# Antibody Fv substitutions against an arginine-rich site on ribosomal protein L30

The site on 50S ribosomal protein L30 from Gemmatimonadota posed a mixed chemical problem. Several arginines, long, flexible and positively charged, shared the surface with an aspartate and a nonpolar patch, and an antibody Fv had to accommodate all of them. All structures and outcomes described here were computed, so they are forecasts of binding rather than measurements.

Target sequence: MARNPVVGRQGPGHRAATIPAESEAKTLDVRQTRSSIGHPDTMRRTLRALGIRHHQQTVRVTNTESIRGMLYKVRHLIEVTPA

Starting Fv: VH: EVQLVESGGGLIQPGGSLRLSCVVSGFSIETYAMSWIRQAPGKGLEWVSVIFVSLQTKYADSVKGRFTISRDSSQNTLYLQMNSLRAEDTAVYYCARNNGYFDAWGQGTLVTVSS VL: DIQMTQSPSPLSASVGDRVTITCQASQDISDDLNWYQQKPGKAPKLLIHDASKLEAGVPSRFSGSGSGTDFTFTISSLQPEDIATYYCQQDNSDPDTFGGGTKVEIK

Here is the predicted structure of the unmutated complex.
Amino acid sequence: MARNPVVGRQGPGHRAATIPAESEAKTLDVRQTRSSIGHPDTMRRTLRALGIRHHQQTVRVTNTESIRGMLYKVRHLIEVTPA
Amino acid sequence: EVQLVESGGGLIQPGGSLRLSCVVSGFSIETYAMSWIRQAPGKGLEWVSVIFVSLQTKYADSVKGRFTISRDSSQNTLYLQMNSLRAEDTAVYYCARNNGYFDAWGQGTLVTVSS
Amino acid sequence: DIQMTQSPSPLSASVGDRVTITCQASQDISDDLNWYQQKPGKAPKLLIHDASKLEAGVPSRFSGSGSGTDFTFTISSLQPEDIATYYCQQDNSDPDTFGGGTKVEIK
Repeated sequence: MARNPVVGRQGPGHRAATIPAESEAKTLDVRQTRSSIGHPDTMRRTLRALGIRHHQQTVRVTNTESIRGMLYKVRHLIEVTPA
Repeated sequence: EVQLVESGGGLIQPGGSLRLSCVVSGFSIETYAMSWIRQAPGKGLEWVSVIFVSLQTKYADSVKGRFTISRDSSQNTLYLQMNSLRAEDTAVYYCARNNGYFDAWGQGTLVTVSS
Repeated sequence: DIQMTQSPSPLSASVGDRVTITCQASQDISDDLNWYQQKPGKAPKLLIHDASKLEAGVPSRFSGSGSGTDFTFTISSLQPEDIATYYCQQDNSDPDTFGGGTKVEIK
């Protein structure tokens, strides 16, 4: 039985996410851990393009250079884990 | 310059199938969500489907199970496979770049489903 | 689904008039409301996003306001080239939904 990831280990929203290198994982799970309220509109648009409309929503993405650039833009609002 | 060009529309009988294409230039289809939106003659706009950068897809209830959105990033092209077509699917079909709002649109391609 | 109700529809006005179109959402959508212009035979064009933010290149006579459930789109001085149908659209919740449209005509 797979163990659930430790939620809140890093504390949500205070640390920028570490984005695994392409060699570490081909796919990534991305979860929004902080609200986009009070942040630049470009961050909200980036989350929407990833398919995230709401806090706590998780999406799975391919670990490409362009996707990594998008994740970097929102790194303070998300958590990223190898999938 | 951003361009979206739809093709593949035409006249088809009920129950038939069509595949629409949308060739995109000026941006990479990998980094944006993309949508199909349709407009029946003389009517308003209706969202049809979205594909996100995650490859998650969503569909309007009226087309779910009959339409499939997909993309080919190497060709920078969005697709809509339309099966089991009905008269109420008659519309101009637009592809659009999706930032939550639709900030770039193609010219549309007409699909007519008629006996 | 979130229902979007536009009014008036249709609307007739004279060149130079202030034109106001309202859009009401069936539930709170914050500022996730966008406005599009569609001229006959053409694709829609985004004018305003996030309730009040004017898209680049859009004339300043166009404006938007509101939040929550009630939104307003205004043309401060109607021009002949503004003959079009205007649509609101929410992007707060799936599925994305549009208002029924407001056809603006010059009388």

Residues are numbered sequentially along each chain, and those of the Fv are labelled heavy-chain or light-chain. In the starting model, light-chain aspartates faced target R44 and R48 in a helix and target R53 in a loop. Heavy-chain V53, in CDR-H2, lay against target A49, L50, I67 and M70 and made a backbone hydrogen bond with A49. Each trial was compared with the parent sequence, the best design up to that point.

## Trial 1: light-chain D31S

Light-chain D31, in CDR-L1, formed a salt bridge with target R44. Replacing it with serine left predicted binding essentially unchanged, and the parent sequence was retained. The serine made no persistent contact, and the bridge from light-chain D32 to target R48 disappeared, as did a like-charge approach of light-chain K53 to target R44. Light-chain D32 and D50 still paired with R44, which may have made D31 redundant.

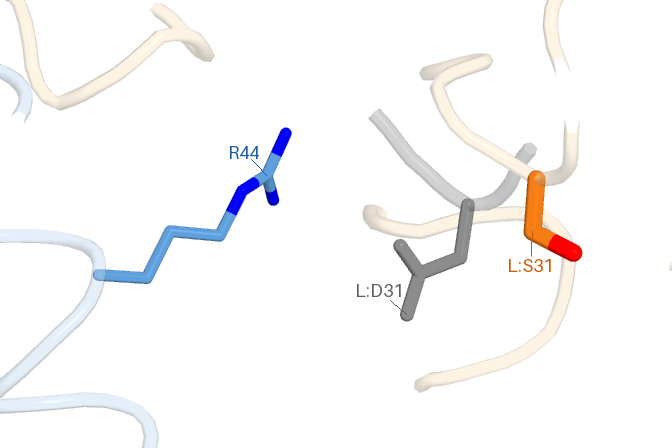
Light-chain D31S beside target R44, with the old side chain in gray, the new one in orange and the target in blue. Here and below, any dashes link polar atoms that lie close in one sampled model; the discussion ignores those that don't recur across predictions.

## Trial 2: light-chain K53Y and N92G

Light-chain K53, in CDR-L2, sat near the like charge of target R44, while light-chain N92, in CDR-L3, grazed target R53 and H54. Substituting tyrosine and glycine, respectively, was predicted to be deleterious, and the pair was dropped. The complex could not be modelled reliably. Glycine may have loosened CDR-L3, but the two effects could not be separated.

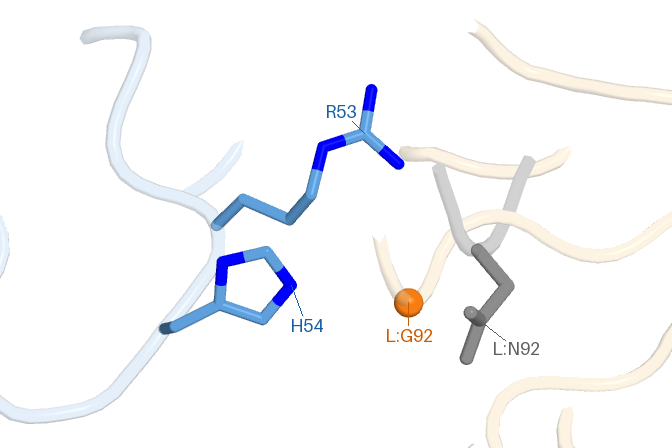
Light-chain N92G with target R53 and H54.

## Trial 3: light-chain D94N and D96E

Light-chain D94 and D96, in CDR-L3, both formed salt bridges with target R53. D94N removed one charge, and D96E extended the other by a methylene group. Predicted binding was greatly reduced, so neither was kept. No dependable binding geometry emerged. Although both substitutions were conservative, the arginine may have needed both charges, precise carboxylate placement, or the two together.

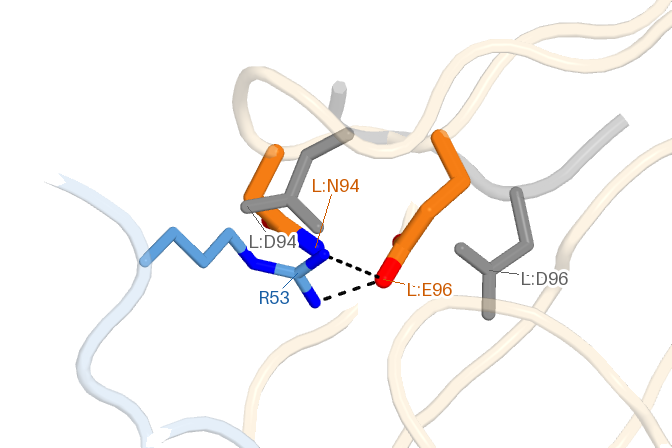
Light-chain D94N and D96E with target R53.

## Trial 4: heavy-chain Y32M

Heavy-chain Y32, in CDR-H1, only brushed target A49. The change to a flexible methionine was predicted to be neutral and was not adopted. Methionine found no lasting contact, which suggested that the aromatic ring had contributed little.

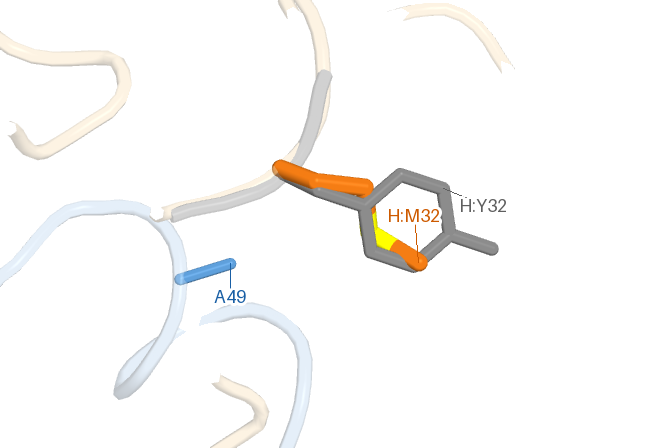
Heavy-chain Y32M with target A49.

## Trial 5: heavy-chain S54E

Heavy-chain S54, in CDR-H2, rested against V61 in a strand of the target. With glutamate there, predicted binding fell sharply, and the parent sequence stood. The model could not place the Fv with confidence. A longer, charged side chain probably fitted poorly against the valine, where shedding its water would be costly.

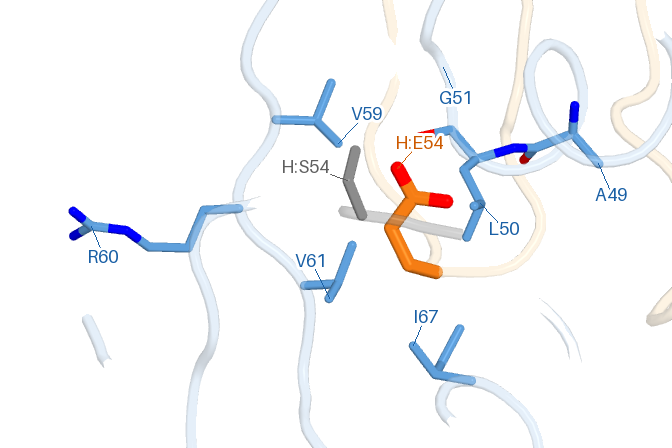
Heavy-chain S54E with target A49, L50, G51, V59, R60, V61 and I67.

## Trial 6: heavy-chain G100D and Y101R

In CDR-H3, heavy-chain G100 lightly touched target R48, and heavy-chain Y101 lay against target R45. Introducing aspartate and arginine, respectively, reduced predicted binding, and both were discarded. The resulting arrangement was uncertain. The new arginine may have been repelled by target R45, or the loop may have needed its glycine.

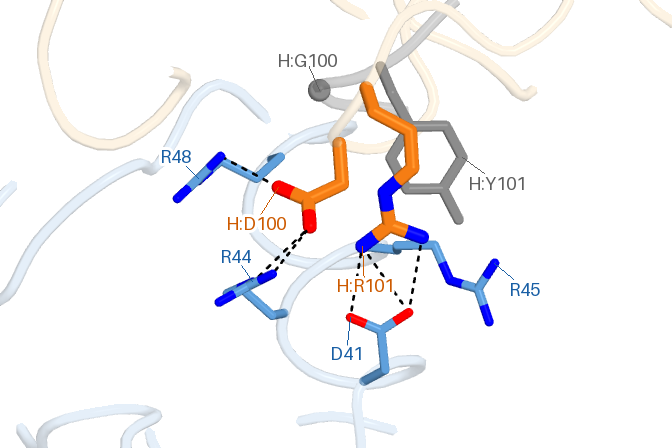
Heavy-chain G100D and Y101R with target D41, R44, R45 and R48.

## Trial 7: light-chain D31P and S93N

Proline replaced light-chain D31, the salt-bridge partner of target R44, and asparagine replaced light-chain S93, which had skimmed target R53 from CDR-L3. Predicted binding was improved, and this variant became the parent sequence.

The proline had no stable contact, the asparagine only grazed target R53 and H54, and light-chain K53 no longer approached target R44. These contacts did not readily explain the gain, since the same repulsion had vanished in trial 1 without benefit. Proline may have stiffened CDR-L1, but neither substitution could be credited alone.

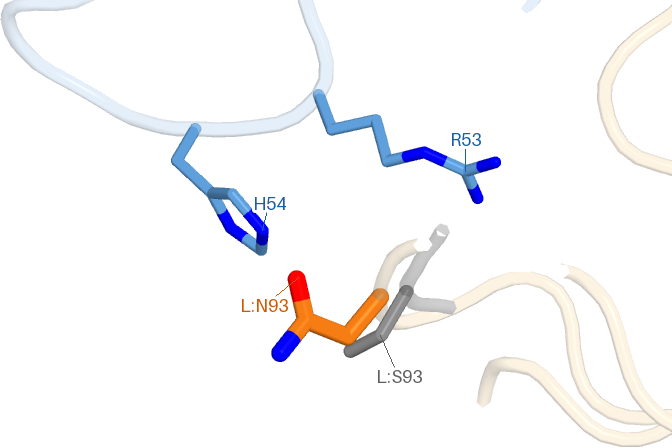
Light-chain S93N with target R53 and H54.

## Trial 8: heavy-chain A33F

Heavy-chain A33, in CDR-H1, made marginal contact with target R48 and A49. Phenylalanine was predicted to be strongly deleterious and was rejected. No reliable model of the complex was obtained. The ring was probably too large for the space beside the target helix.

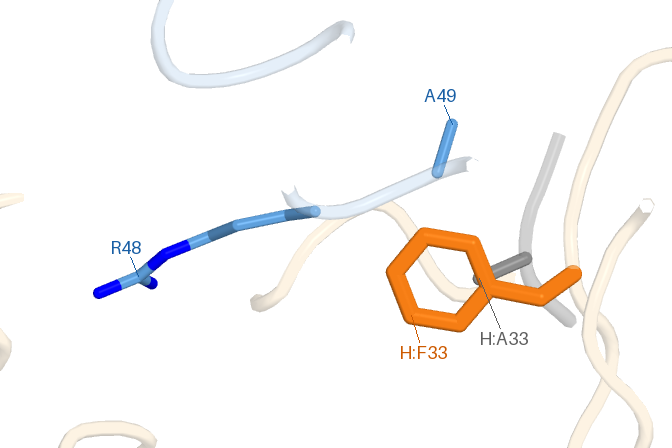
Heavy-chain A33F with target R48 and A49.

## Trial 9: heavy-chain E30Y

Heavy-chain E30, also in CDR-H1, just reached target S66. Tyrosine left predicted binding about the same, so glutamate stayed. The ring made no consistent contact, although light-chain P31 now touched target I37. Indifference to such different side chains suggested a peripheral position.

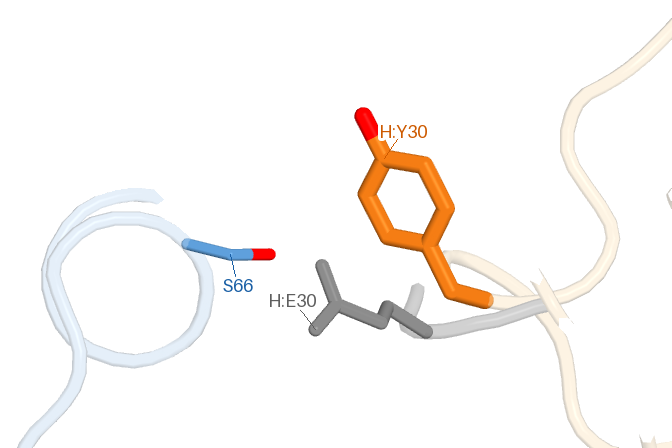
Heavy-chain E30Y with target S66.

## Trial 10: heavy-chain S54K

Heavy-chain S54, the neighbor of target V61, was changed to lysine. A large reduction in predicted binding followed, and serine was retained. The Fv had no well-defined placement. Because glutamate had behaved similarly, the likely problem was length or the burial of a charge of either sign.

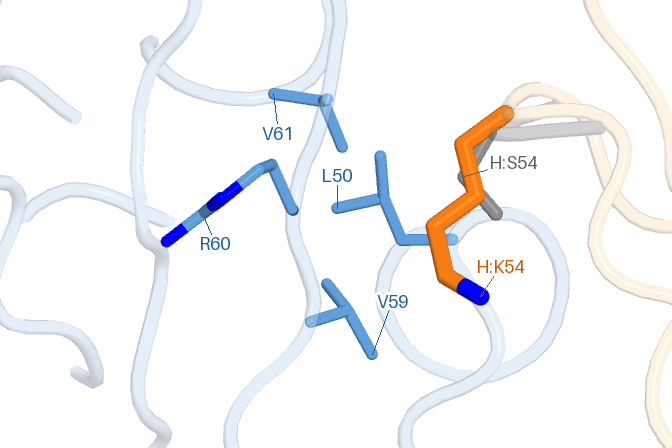
Heavy-chain S54K with target L50, V59, R60 and V61.

## Trial 11: heavy-chain A33G

Glycine removed the methyl group of heavy-chain A33, which had brushed target R48 and A49. The substitution was predicted to be neutral and was not carried forward. Glycine kept a faint contact with target A49, and light-chain H49, a framework residue, gained a hydrogen bond to target D41. Taken with A33F, this suggested that a small size mattered more than the methyl group itself.

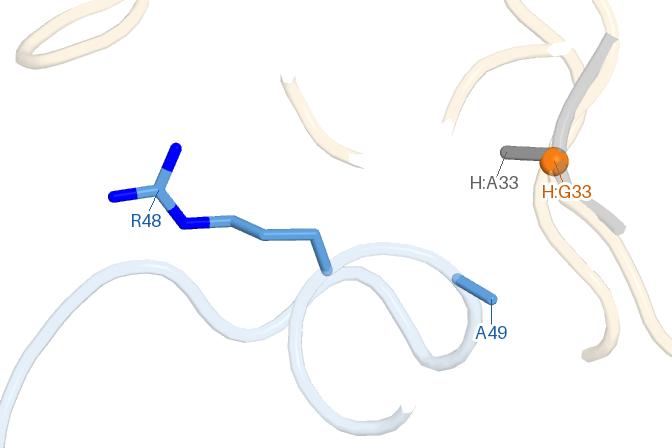
Heavy-chain A33G with target R48 and A49.

## Trial 12: heavy-chain Y101F

In the current parent sequence, heavy-chain Y101 hydrogen-bonded to target D41 and R45. Phenylalanine, which lacks the hydroxyl, left predicted binding effectively unchanged, and tyrosine remained. The new ring held no steady contact, while light-chain H49 bonded to target D41. The tyrosine's hydrogen bonds were apparently dispensable, or the histidine compensated for them.

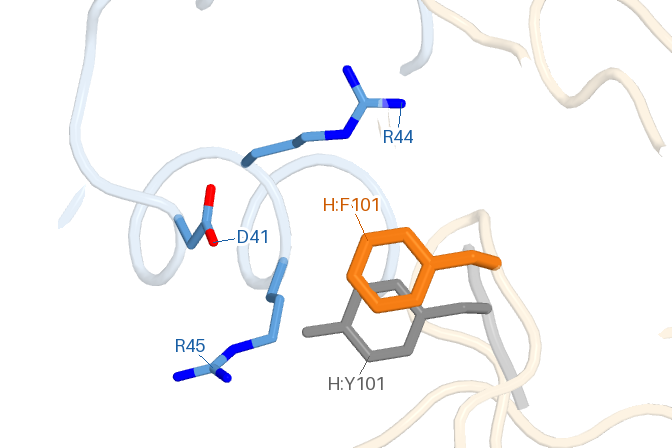
Heavy-chain Y101F with target D41, R44 and R45.

## Trial 13: light-chain N92A and D96Y

Light-chain N92 now made a backbone hydrogen bond to target H54, and light-chain D96 bridged to target R53. Their replacement with alanine and tyrosine, respectively, was predicted to be deleterious, leaving the parent sequence in place.

Alanine only grazed target R53 and H54, whereas tyrosine lay along R53 and hydrogen-bonded to it. Light-chain H49 bonded to target D41, but heavy-chain V53 lost contact with target L50. The missing salt bridge was a plausible cause, though the other losses may have contributed.

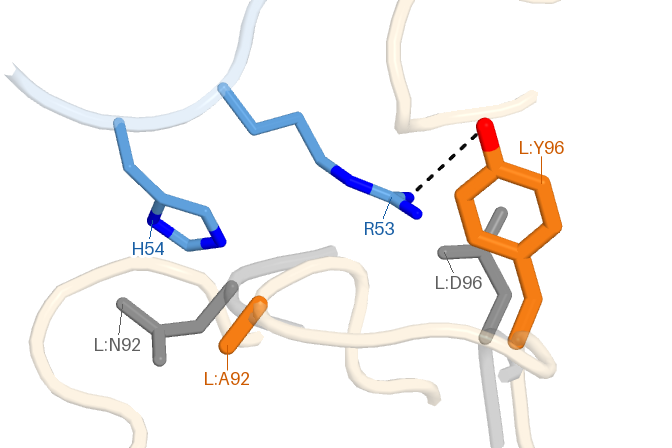
Light-chain N92A and D96Y with target R53 and H54.

## Trial 14: light-chain D94Y

Light-chain D94, the other salt-bridge partner of target R53, was changed to tyrosine. Predicted binding was reduced, and the aspartate was kept. Tyrosine contacted the arginine and hydrogen-bonded to it, with no change elsewhere. This single substitution indicated that a neutral aromatic contact was probably worth less here than the ion pair.

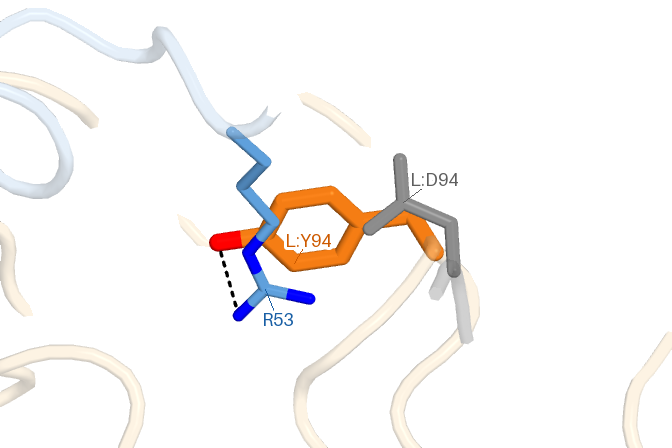
Light-chain D94Y with target R53.

## Trial 15: light-chain D91H

Light-chain D91, in CDR-L3, formed a salt bridge with target R48 and backbone hydrogen bonds to target R48 and R53. Histidine was predicted to be beneficial and entered the parent sequence.

It gave up the salt bridge but hydrogen-bonded to R48 and preserved the backbone bond to R53. Light-chain P31 met target I37, and light-chain H49 both rested against and bonded to target D41. Similar contacts had appeared in neutral trials, so they were unlikely to be the whole explanation. With light-chain D32 also available to pair with target R48, histidine may have satisfied the arginine at a lower desolvation cost.

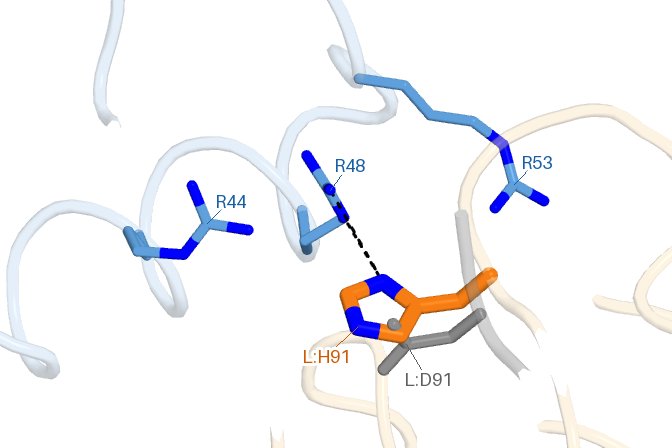
Light-chain D91H with target R44, R48 and R53.

## Trial 16: heavy-chain F52A and Y101F

Heavy-chain F52, in CDR-H2, covered target L50 and G51, and heavy-chain Y101 lay against target R45. They were changed to alanine and phenylalanine, respectively. Predicted binding was severely reduced, and the pair was set aside. The model gave no trustworthy arrangement. Because Y101F alone had been neutral, albeit in an earlier parent sequence, the likelier cause was loss of the F52 ring over the exposed backbone of the target glycine.

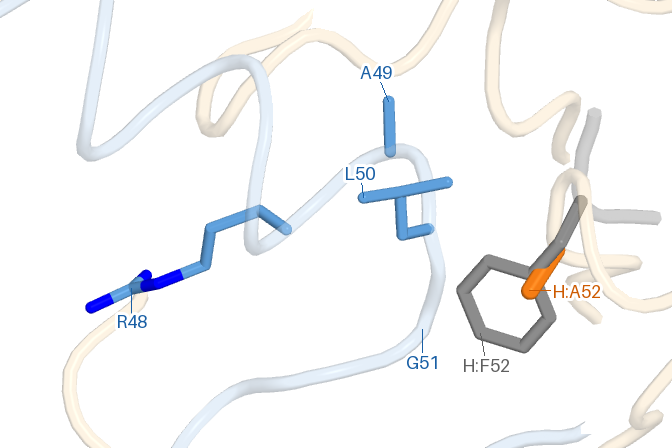
Heavy-chain F52A with target R48, A49, L50 and G51.

## Trial 17: heavy-chain Y101W

Heavy-chain Y101, still against target R45, was enlarged to tryptophan. This improved predicted binding and gave a new parent sequence. The indole lay against both target D41 and R45. Its broader surface probably covered more of the helix, and an electron-rich ring suits an arginine neighbor. The neutral result with phenylalanine was consistent with ring size mattering more than the hydroxyl.

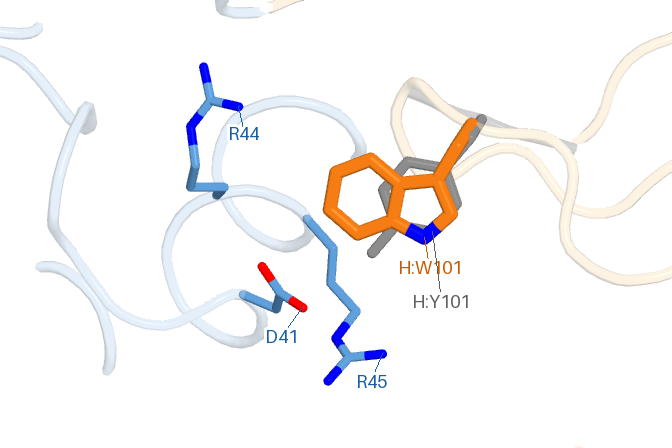
Heavy-chain Y101W with target D41, R44 and R45.

## Trial 18: light-chain K53Y

Light-chain K53 by now formed a salt bridge with target D41. Tyrosine, tested here on its own, was predicted to be deleterious and was not retained. It made no lasting contact, and light-chain H49 no longer rested against target D41. The like-charge approach of light-chain D50 to D41 also disappeared, but this evidently did not compensate. The lysine probably helped hold CDR-L2 against the acidic residue.

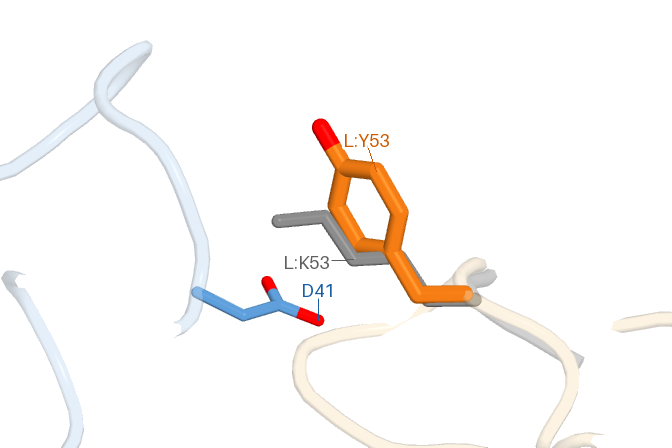
Light-chain K53Y with target D41.

## Final design

The best design came from trial 17 and carried light-chain D31P, D91H and S93N with heavy-chain Y101W. Its predicted binding was greatly improved over the start, although the modelled interface was only moderately confident.

Final Fv: VH: EVQLVESGGGLIQPGGSLRLSCVVSGFSIETYAMSWIRQAPGKGLEWVSVIFVSLQTKYADSVKGRFTISRDSSQNTLYLQMNSLRAEDTAVYYCARNNGWFDAWGQGTLVTVSS VL: DIQMTQSPSPLSASVGDRVTITCQASQDISPDLNWYQQKPGKAPKLLIHDASKLEAGVPSRFSGSGSGTDFTFTISSLQPEDIATYYCQQHNNDPDTFGGGTKVEIK

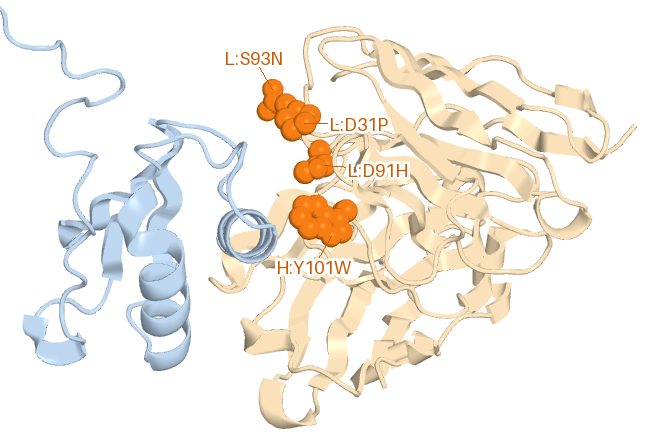
The final complex, with the target in pale blue, the Fv in pale orange and side chains that differ from the start as orange spheres.

## What the predictions favored at this site

The predictions favored acidic residues at selected positions. Target R53 was best served by aspartates at light-chain 94 and 96, and every variant that altered them reduced predicted binding. Light-chain D32 and D50, which were never varied, paired with target R44, and D32 also with R48. Alongside them, light-chain 31 did not need a charge, and histidine was preferred to aspartate at light-chain 91. Target D41 was matched by light-chain K53 and H49, and a broad aromatic ring at heavy-chain 101 spanned target D41 and R45.

The nonpolar patch was held by heavy-chain V53, also unvaried, with an aromatic ring apparently needed at heavy-chain 52. Small side chains were favored at heavy-chain 33 and 54, while heavy-chain 30 and 32 tolerated the changes tried. The predictions argued against bulk at heavy-chain 33, long charged side chains at heavy-chain 54, and trading the salt bridges to target R53 or D41 for tyrosine.